# Designing a minibinder against a bacterial DUF4265 domain-containing protein

Target, a bacterial DUF4265 domain-containing protein: MNSKMVKVKFSDAEGNVETLWAEALGNDLYRLCNSPFYAYGISWQDVIEARCEQENEFPEFIRIVQKSGNRTLRILLDPPADMAQESQEILDELVEMGCDYEGFNPAYLCVNVPAEVELELICDYLTEMECSWEHADPSYFQLYPKVLH

Starting minibinder: MKDYFKEFAEALLALVKYKDDPEKFSEIIDKLEDLVREYFGDDDERAKRLVKSLVDSVVENGDFDKYKKK

The two are predicted to dock like this:
């Protein structure tokens, strides 16, 4: 029952759908094996509940059961990392600081920030490098709920 | 004010969804170019470079898990 890999669907109210790979844990529980490029408040290795409505469909996300402690940032690199050493060096430094990354491509990437890595230090680095980036988990509003606009 | 990352991601999801519909695919590329250009302060070269990279990835793979450090 363990180690079965499946895709889980995340949908929003407008009908946008993102799928992530996840390990089936049994009892409609899944551990996420990707960092999301669209969904907010969700990170790598979070445990979620999801359920199929029909036999031929991927399970649909219902709720977070347990947060992993990982956080998620998203970045846009210009030039893309495969076209400029400077861009690849940003990714290499993130790894040296204890993060991991996975990209839609060499330009649009998620950064995974493990619980033991200080999130603010990563954000300060990205800001110092003038990188285009956003908070994905926790989201910007979760971090700064007062008026910061 | 505008949530550019959210709109970027929505456009990318739409490109994947409609990659076999040339008219809709082209319309989404135009929207993505406008969005990226607005984000980079009307820098056409940066916008075209980034959009080309994203579009090429959709055409070649249609998947979000391509690029990782080895």
């Amino acid at each position: 029952m363990n180690s079965k890999m499946v895709k889980v669907k995340f949908s929003d109210a407008e009908g946008n759908v993102e799928t992530l790979w996840a390990e089936a844990l049994g009892n409609d529980l899944y551990r996420l094996c990707n960092s999301p490029f669209y969904a907010y408040g969700i990170s790598w290795q979070d445990v979620i509940e999801a359920r199929c409505e029909q036999e031929n469909e991927f399970p649909e996300f219902i709720r977070i059961v347990q947060k992993s402690g990982n956080r998620t940032l998203r970045i846009l690199l210009d030039p893309p990392a495969d076209m400029a050493q400077e861009s690849q060096e940003i990714l290499d430094e993130l790894v040296e600081m204890g993060c991991d990354y996975e990209g839609f491509n060499p330009a649009y990437l998620c950064v995974n920030v493990p619980a033991e890595v200080e999130l603010e230090l990563i954000c300060d680095y990205l800001t110092e490098m003038e990188c285009s980036w956003e908070h994905a988990d926790p989201s910007y509003f979760q971090l700064y709920p007062k008026v910061l606009h | 004010m505008k949530d550019y990352f959210k709109e970027f991601a929505e456009a990318l999801l739409a490109l994947v969804k409609y990659k076999d519909d040339p008219e809709k695919f082209s319309e989404i590329i135009d929207k993505l170019e406008d969005l990226v250009r607005e984000y980079f302060g009307d820098d056409d070269e940066r916008a075209k470079r980034l959009v080309k990279s994203l579009v090429d990835s959709v055409v070649e793979n249609g998947d979000f898990d391509k690029y990782k450090k080895k």

Binding was never measured; all structures and effects described here came from computational prediction.

## 1. Mutant L12D/L13P

In the binder's first helix, Leu12 rested against target Phe104 and Tyr108, and Leu13 against target Val17 and Tyr38. The mutant was predicted to bind far worse than the starting design, which was retained. It could not be placed reliably on the target. A charge facing aromatic rings and a helix-breaking proline were both plausible causes.

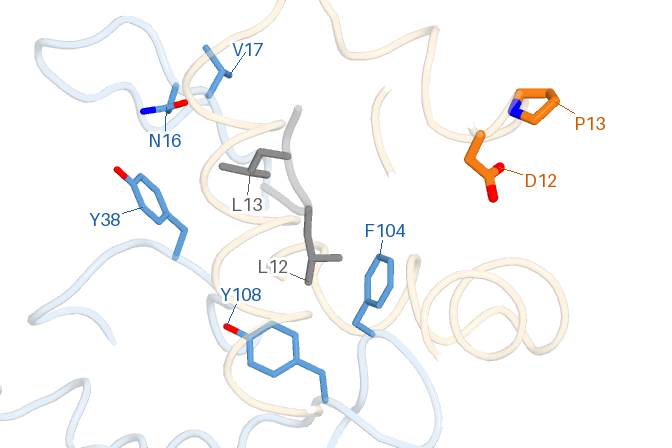
L12D/L13P laid onto the starting pose, with old side chains in gray, new ones in orange, and target Val17, Tyr38, Phe104 and Tyr108 in blue. Here and below, any dashes link polar atoms that lie close in one sampled model; some don't hold up in repeat predictions, and the text doesn't count them.

## 2. Mutant L13R/K66L

Binder Leu13 lay against target Val17 and Tyr38, while Lys66, in the binder's C-terminal tail, grazed target Gly103 and Phe104. The pair was expected to reduce affinity sharply and was discarded. Again no reliable pose emerged, so contacts could not explain the result, although arginine may have suited the nonpolar site poorly.

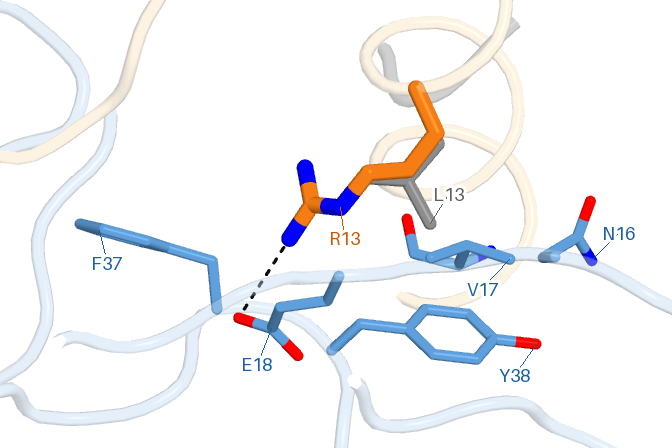
L13R near target Val17, Glu18, Phe37 and Tyr38.

## 3. Mutant E10S/D63E

Binder Glu10 touched and hydrogen-bonded to target Tyr38, close to the target's acidic Asp12 and Glu14. Binder Asp63 had no lasting contact. This mutant was predicted to bind better and became the best design so far.

Ser10 only skimmed the target. Binder Lys6 traded its hydrogen bond to target Tyr38 for packing, and binder Leu13 reached target Asn16. Relief of charge repulsion may have helped in this setting, but neither mutation was tested alone.

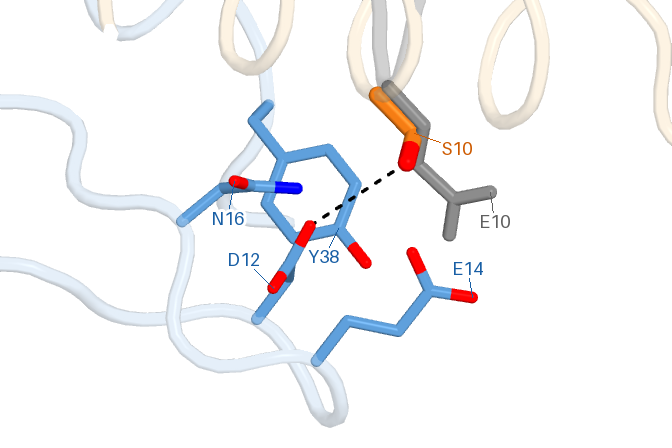
E10S beside target Asp12, Glu14, Asn16 and Tyr38.

## 4. Mutant R46Q/R49K

Arg46 and Arg49, in the binder's third helix, formed salt bridges with target Asp78, and Arg49 also touched target Met83. Replacing them was predicted to diminish binding greatly, so both were kept. Neither new residue held a contact, and binder Asp42 now lay near the like-charged target Asp78. Lysine preserved a positive charge but perhaps lacked arginine's reach and hydrogen-bonding geometry.

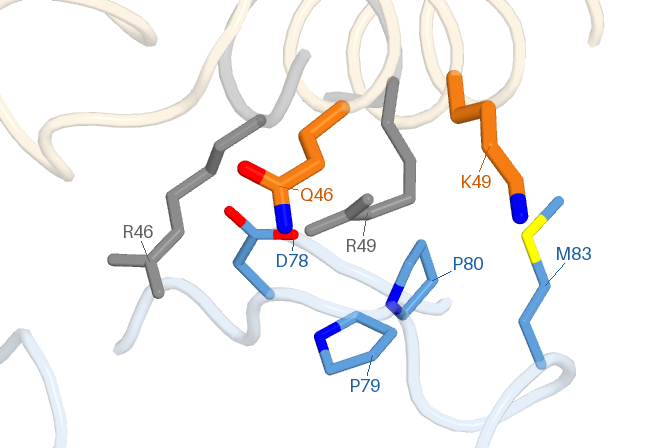
R46Q/R49K near target Asp78, Pro80 and Met83.

## 5. Mutant R49Y/S53Q

Binder Arg49 engaged target Asp78 and Met83, and binder Ser53 hydrogen-bonded to target Asn105 through its side chain and backbone. Predicted to bind much worse, the mutant was set aside. Tyr49 still met Met83 but could not form a salt bridge, and Gln53 merely brushed Asn105, which also lost its bond to binder Ser57. Losses at either site could have been responsible.

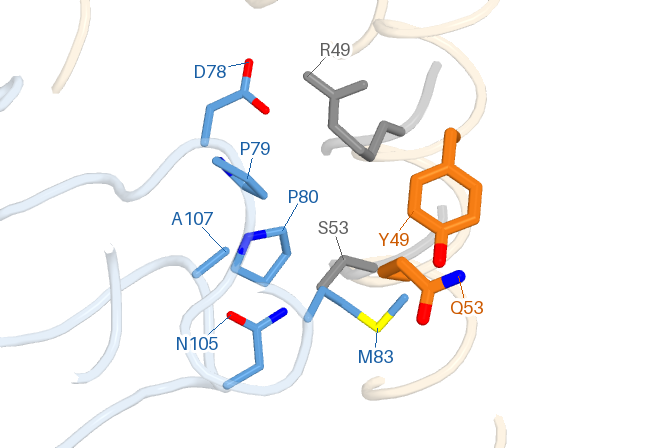
R49Y/S53Q with target Asp78, Pro80, Met83 and Asn105.

## 6. Mutant A9R/Y67D

Binder Ala9 sat against target Tyr38, and binder Tyr67 against target Gly103. These mutations were expected to reduce affinity substantially and were not kept.

Arg9 gained a hydrogen bond to target Tyr40 and a salt bridge to target Glu134, but approached the target's positive Arg74. Asp67 made only glancing contacts, including with target Glu102. Repulsion or the missing aromatic ring may have outweighed the new bonds.

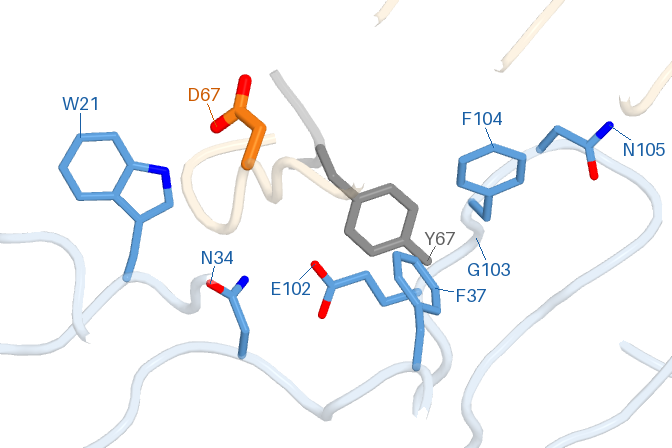
Y67D near target Trp21, Asn34, Glu102 and Gly103.

## 7. Mutant D3N/D65S

Binder Asp3 lay near the like-charged target Glu134, while binder Asp65 had no stable partner. Together the mutations were predicted to boost binding, and both joined E10S/D63E in the best design so far.

Asn3 hydrogen-bonded to target Tyr40, and Ser65 grazed target Gly103 and Phe104. In the binder's tail, Tyr67 gained contact with target Ala81 and Leu91, and Lys69 with target Val95. Shedding negative charge probably suited this acidic target, though each mutation's share was unknown.

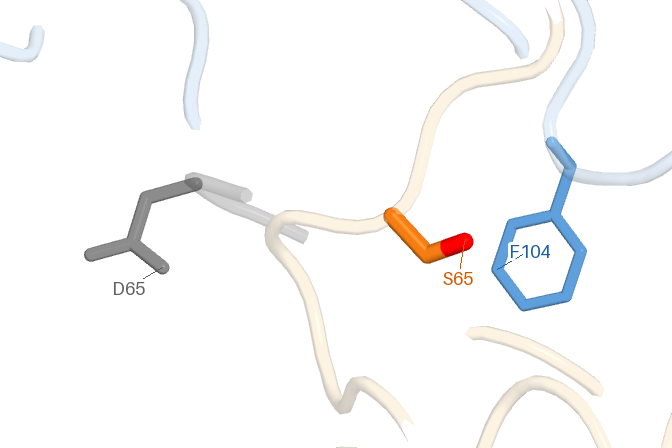
D65S near target Phe104, with the earlier binder laid onto the new pose.

## 8. Mutant L50K/E63L

Binder Leu50 leaned on target Asp78 and Pro80, and binder Glu63 formed a salt bridge with target Lys7. The mutant was predicted to bind far worse and was dropped. Lys50 paired with Asp78, but binder Arg46 lost its hold there, and Leu63 made no lasting contact. The lysine seemed to displace an existing salt bridge at the expense of nonpolar packing.

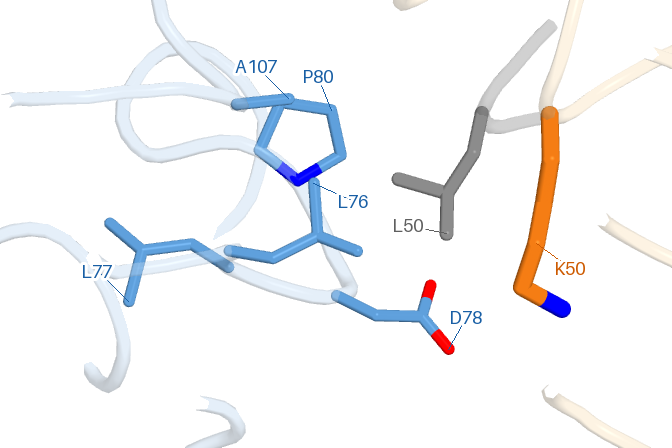
L50K beside target Leu76, Asp78 and Pro80.

## 9. Mutant L50K/Y67F

The same mutation of Leu50, beside target Asp78 and Pro80, was combined with one at binder Tyr67, which hydrogen-bonded to target Gln88 and, backbone to backbone, to target Gly103. This combination was predicted to diminish binding severely and was rejected.

Phe67 kept the backbone bond and much of the packing but lost the Gln88 bond. Lys50 again took Asp78 from binder Arg46, making L50K the likelier cause.

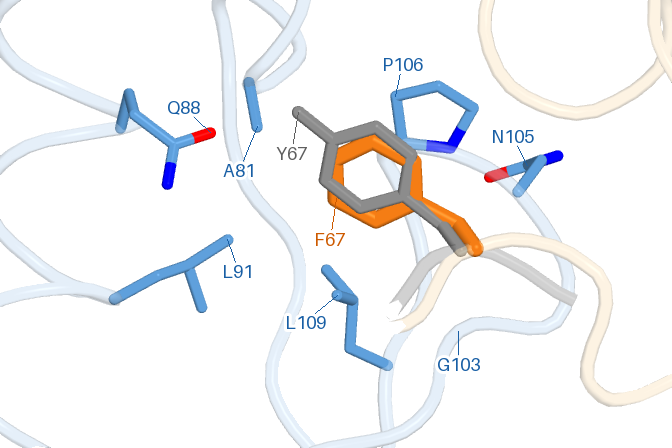
Y67F among target Ala81, Gln88, Gly103, Asn105 and Pro106.

## 10. Mutant L54N/N61Y

In the binder's third helix, Leu54 rested on target Phe104, whereas Asn61 had no persistent contact. Expected to reduce affinity greatly, the pair was not carried forward. Tyr61 found no partner, and Asn54 hydrogen-bonded to target Asn105, which lost its bonds to binder Ser53. A polar amide was probably a poor substitute for leucine against an aromatic ring.

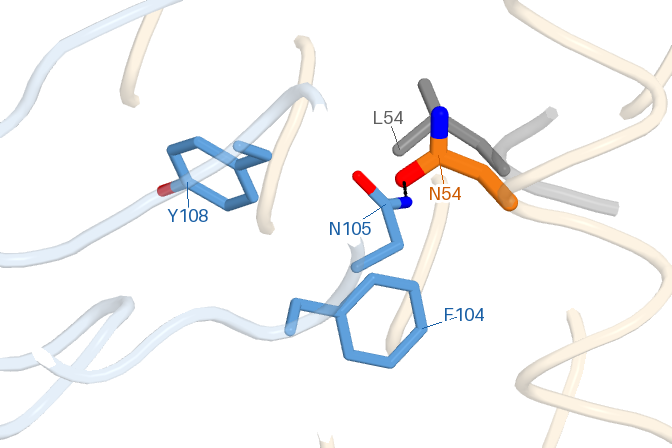
L54N facing target Phe104, Asn105 and Tyr108.

## 11. Mutant S53I/K70R

Binder Ser53 hydrogen-bonded to target Asn105, and the binder's terminal Lys70 had no settled contact. The mutant was predicted to bind worse, leaving the best design so far unchanged.

Ile53 gave up those bonds to lie against target Pro80, while Arg70 only skimmed the surface. Binder Leu50 lost contact with Pro80, and binder Arg49 with target Met83. The new packing may not have repaid these losses here, though K70R could also have contributed.

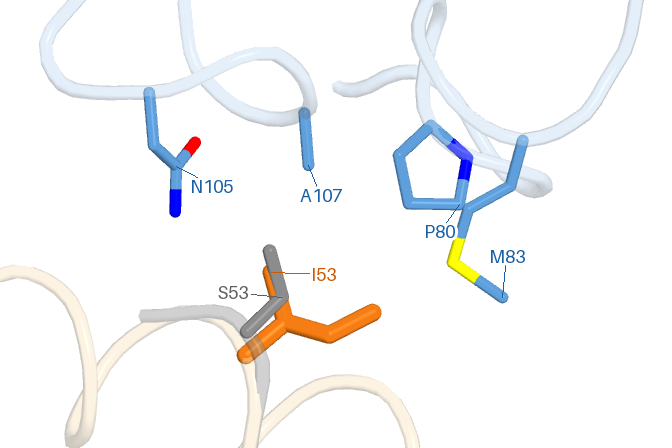
S53I near target Pro80, Met83 and Asn105.

## 12. Mutant L12F/L13F/K17R/L50F

Binder Leu12 touched target Phe104 and Tyr108, Leu13 touched target Val17, Glu18 and Tyr38, and Leu50 touched target Asp78 and Pro80. Binder Lys17 had no regular partner. The set was predicted to bind much worse and was discarded.

Phe12 lost Tyr108, Phe13 exchanged Val17 for target Phe37, and Phe50 shifted to target Leu76 and Ala107. Arg17 brushed target Gly15. One or more rings may have been too bulky for sites that accommodated leucine.

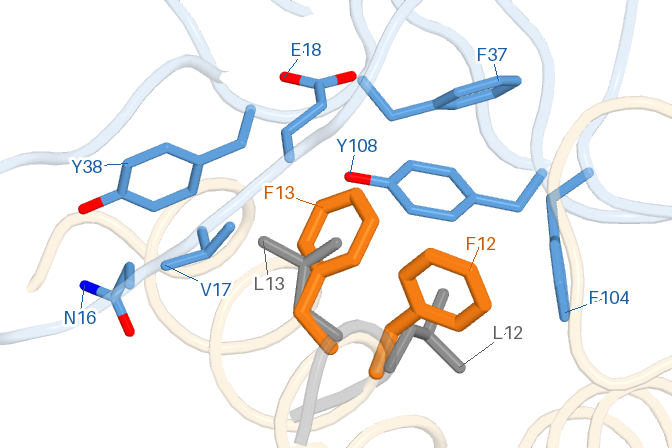
L12F/L13F with target Val17, Phe37, Tyr38, Phe104 and Tyr108.

## 13. Mutant L54R/F64E

Binder Leu54 lay on target Phe104, and binder Phe64 alongside target Lys7. Placing charges at both positions was expected to reduce affinity steeply, and neither was adopted. Arg54 moved to target Asn105, which lost its bonds to binder Ser53, while Glu64 formed a salt bridge with Lys7. That ion pair apparently could not offset the lost nonpolar contact and hydrogen bonds.

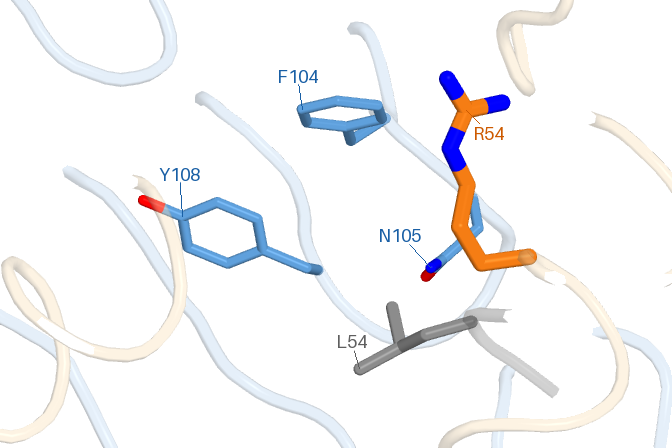
L54R beside target Phe104, Asn105 and Tyr108.

## 14. Mutant L54N/K70R

Binder Leu54, in contact with target Phe104, was changed along with the binder's unengaged Lys70. The result was predicted to bind far worse and was not kept. Arg70 remained free, Asn54 again bonded to target Asn105, and binder Ser53 lost its backbone bond there. This recurrence with a different companion mutation pointed to L54N as the main liability.

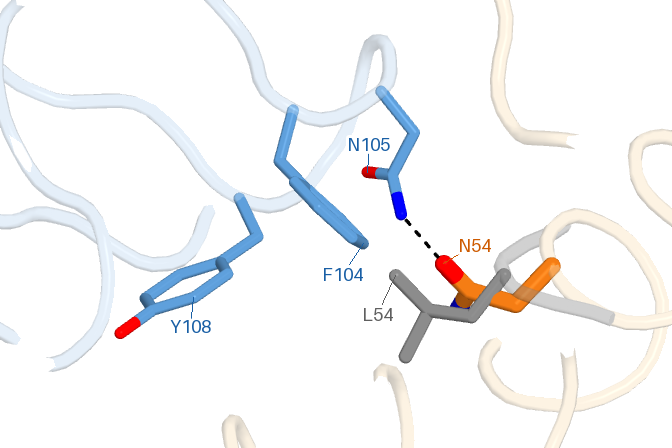
L54N with target Phe104, Asn105 and Tyr108.

## 15. Mutant R46N/S53T

Binder Arg46 formed a salt bridge with target Asp78, and binder Ser53 bonded to target Asn105. The mutations were predicted to diminish binding strongly and were dropped.

Asn46 made no lasting contact, and Thr53 lay against target Pro80. Binder Arg49 also lost its bridge to Asp78, binder Asp42 came near that acid, and binder Ser57 lost its bond to Asn105. Leaving Asp78 without a positive partner was a likely cost.

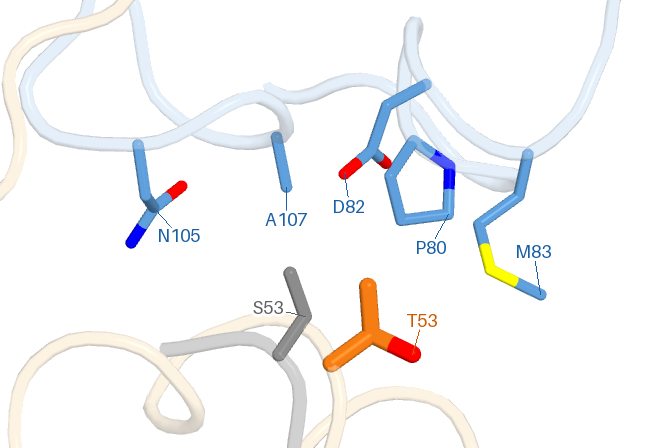
S53T near target Pro80, Met83 and Asn105.

## 16. Mutant R49I/L54I

Binder Arg49 paired with target Asp78 and touched target Pro80 and Met83, while binder Leu54 met target Phe104. This mutant was predicted to bind worse and was passed over. Ile49 retained only Met83, and Ile54 scarcely reached Phe104. Besides the lost salt bridge, the different branching of isoleucine may have mattered, since it is as nonpolar as leucine.

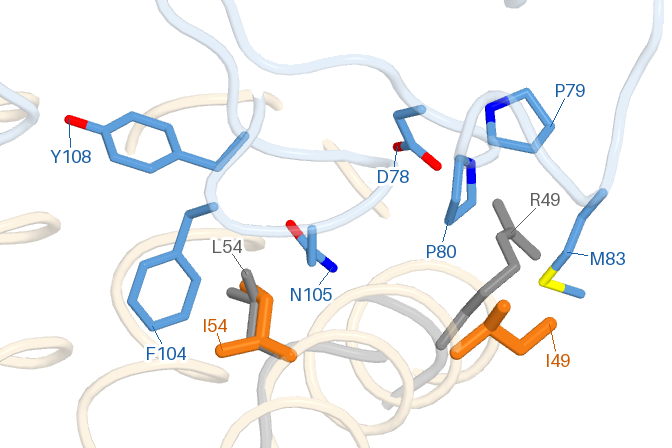
R49I/L54I with target Asp78, Pro80, Met83 and Phe104.

## 17. Mutant F5Y/L54Y/K66L/K69I

Binder Phe5 nestled among target Arg74, Ile75, Leu76, Tyr108 and Ser132 to Glu134. Binder Leu54 touched target Phe104, Lys66 grazed target Gly103 and Phe104, and Lys69 met target Val95 and Tyr101. The set was expected to reduce affinity greatly and was rejected.

Tyr5 added hydrogen bonds to target Leu76, Ser132 and Trp133. Tyr54 contacted target Phe104 and Asn105, which lost its bond to binder Ser57. Leu66 remained peripheral, and Ile69 kept only Tyr101. Burying a hydroxyl or crowding position 54 might have been costly, but the contacts did not settle the cause.

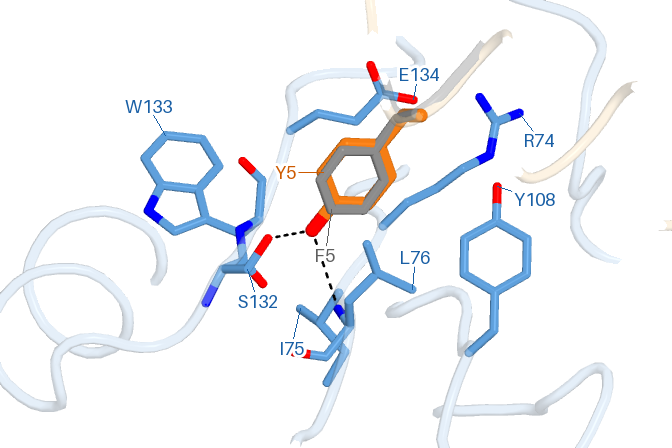
F5Y among target Arg74, Leu76, Tyr108, Ser132 and Trp133.

## 18. Mutant S10E/V16I/S53I/N61Y

Binder Ser10 hydrogen-bonded to target Asn16, and binder Ser53 to target Asn105. Binder Val16 and Asn61 had no sustained contacts. The combination was expected to enhance affinity and became the best design so far.

The restored Glu10 bonded to target Tyr38 despite the nearby acids. Ile53 met target Pro80, Tyr61 brushed target Phe104, and Ile16 stayed off the interface. Binder Leu54, Ser57 and Phe64 gained contact with target Tyr108, Phe104 and Glu18, respectively. S53I and N61Y had appeared in poorer mutants, and Glu10 had been removed in a better one, so the gain probably depended on context or on V16I.

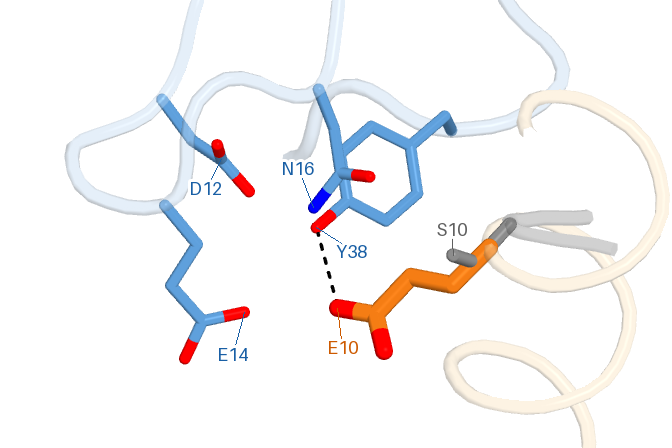
S10E beside target Asp12, Glu14, Asn16 and Tyr38.

## 19. Mutant K6L/L13M/Y61L/F64W

Binder Lys6 lay along target Tyr38 and Tyr40, and Leu13 against target Val17 and Tyr38. Binder Tyr61 grazed target Phe104, while Phe64 sat among target Glu18, Phe37, Phe104 and Tyr108. The mutant was predicted to bind far worse and was discarded.

Leu6 kept its neighbors and Met13 spread to target Asp12, Asn16 and Glu18, but Leu61 lost contact and Trp64 no longer reached Tyr108. Binder Glu10 also lost its bond to Tyr38. A poorer fit to the aromatic surface was possible, though no single cause stood out.

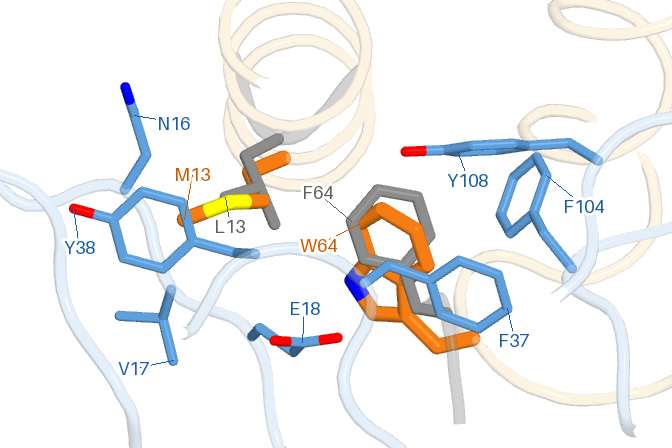
L13M/F64W near target Val17, Glu18, Phe37, Tyr38, Phe104 and Tyr108.

## What this target wants from a binder

The best design overall was mutant 18, which was predicted to bind far better than the start and had a confidently modelled interface. Its net mutations were D3N/V16I/S53I/N61Y/D63E/D65S.

Final sequence: MKNYFKEFAEALLALIKYKDDPEKFSEIIDKLEDLVREYFGDDDERAKRLVKILVDSVVEYGEFSKYKKK

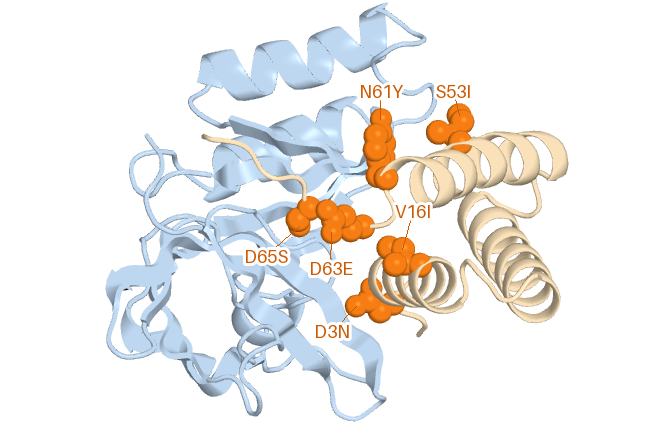
The final complex, with the target in pale blue, the binder in pale orange and side chains that differ from the start as orange spheres.

The predictions favored closely fitting nonpolar side chains against the target's aromatic surface. Binder Phe5 occupied the site around target Leu76 and Trp133, binder Ala9 and Leu13 covered target Tyr38, and binder Leu12, Leu54, Val58 and Phe64 gathered around target Phe104 and Tyr108. Every mutant that replaced binder Leu12, Leu13, Leu50 or Leu54 was predicted to bind worse, although always alongside other mutations. The evidence was strongest against asparagine at 54 and lysine at 50.

Around this core, the predictions favored arginines at binder positions 46 and 49 for target Asp78, and neutral polar residues in place of the aspartates at 3 and 65, taken together. Hydrogen bonds from binder Tyr39 to target Ser132 and from binder Ser57 to target Asn105 remained in the final design, whereas preferences at binder positions 10 and 53 appeared to depend on context. The changes to avoid were charge or extra bulk in the nonpolar core, proline in the first helix, and new polar bonds gained at the expense of existing contacts.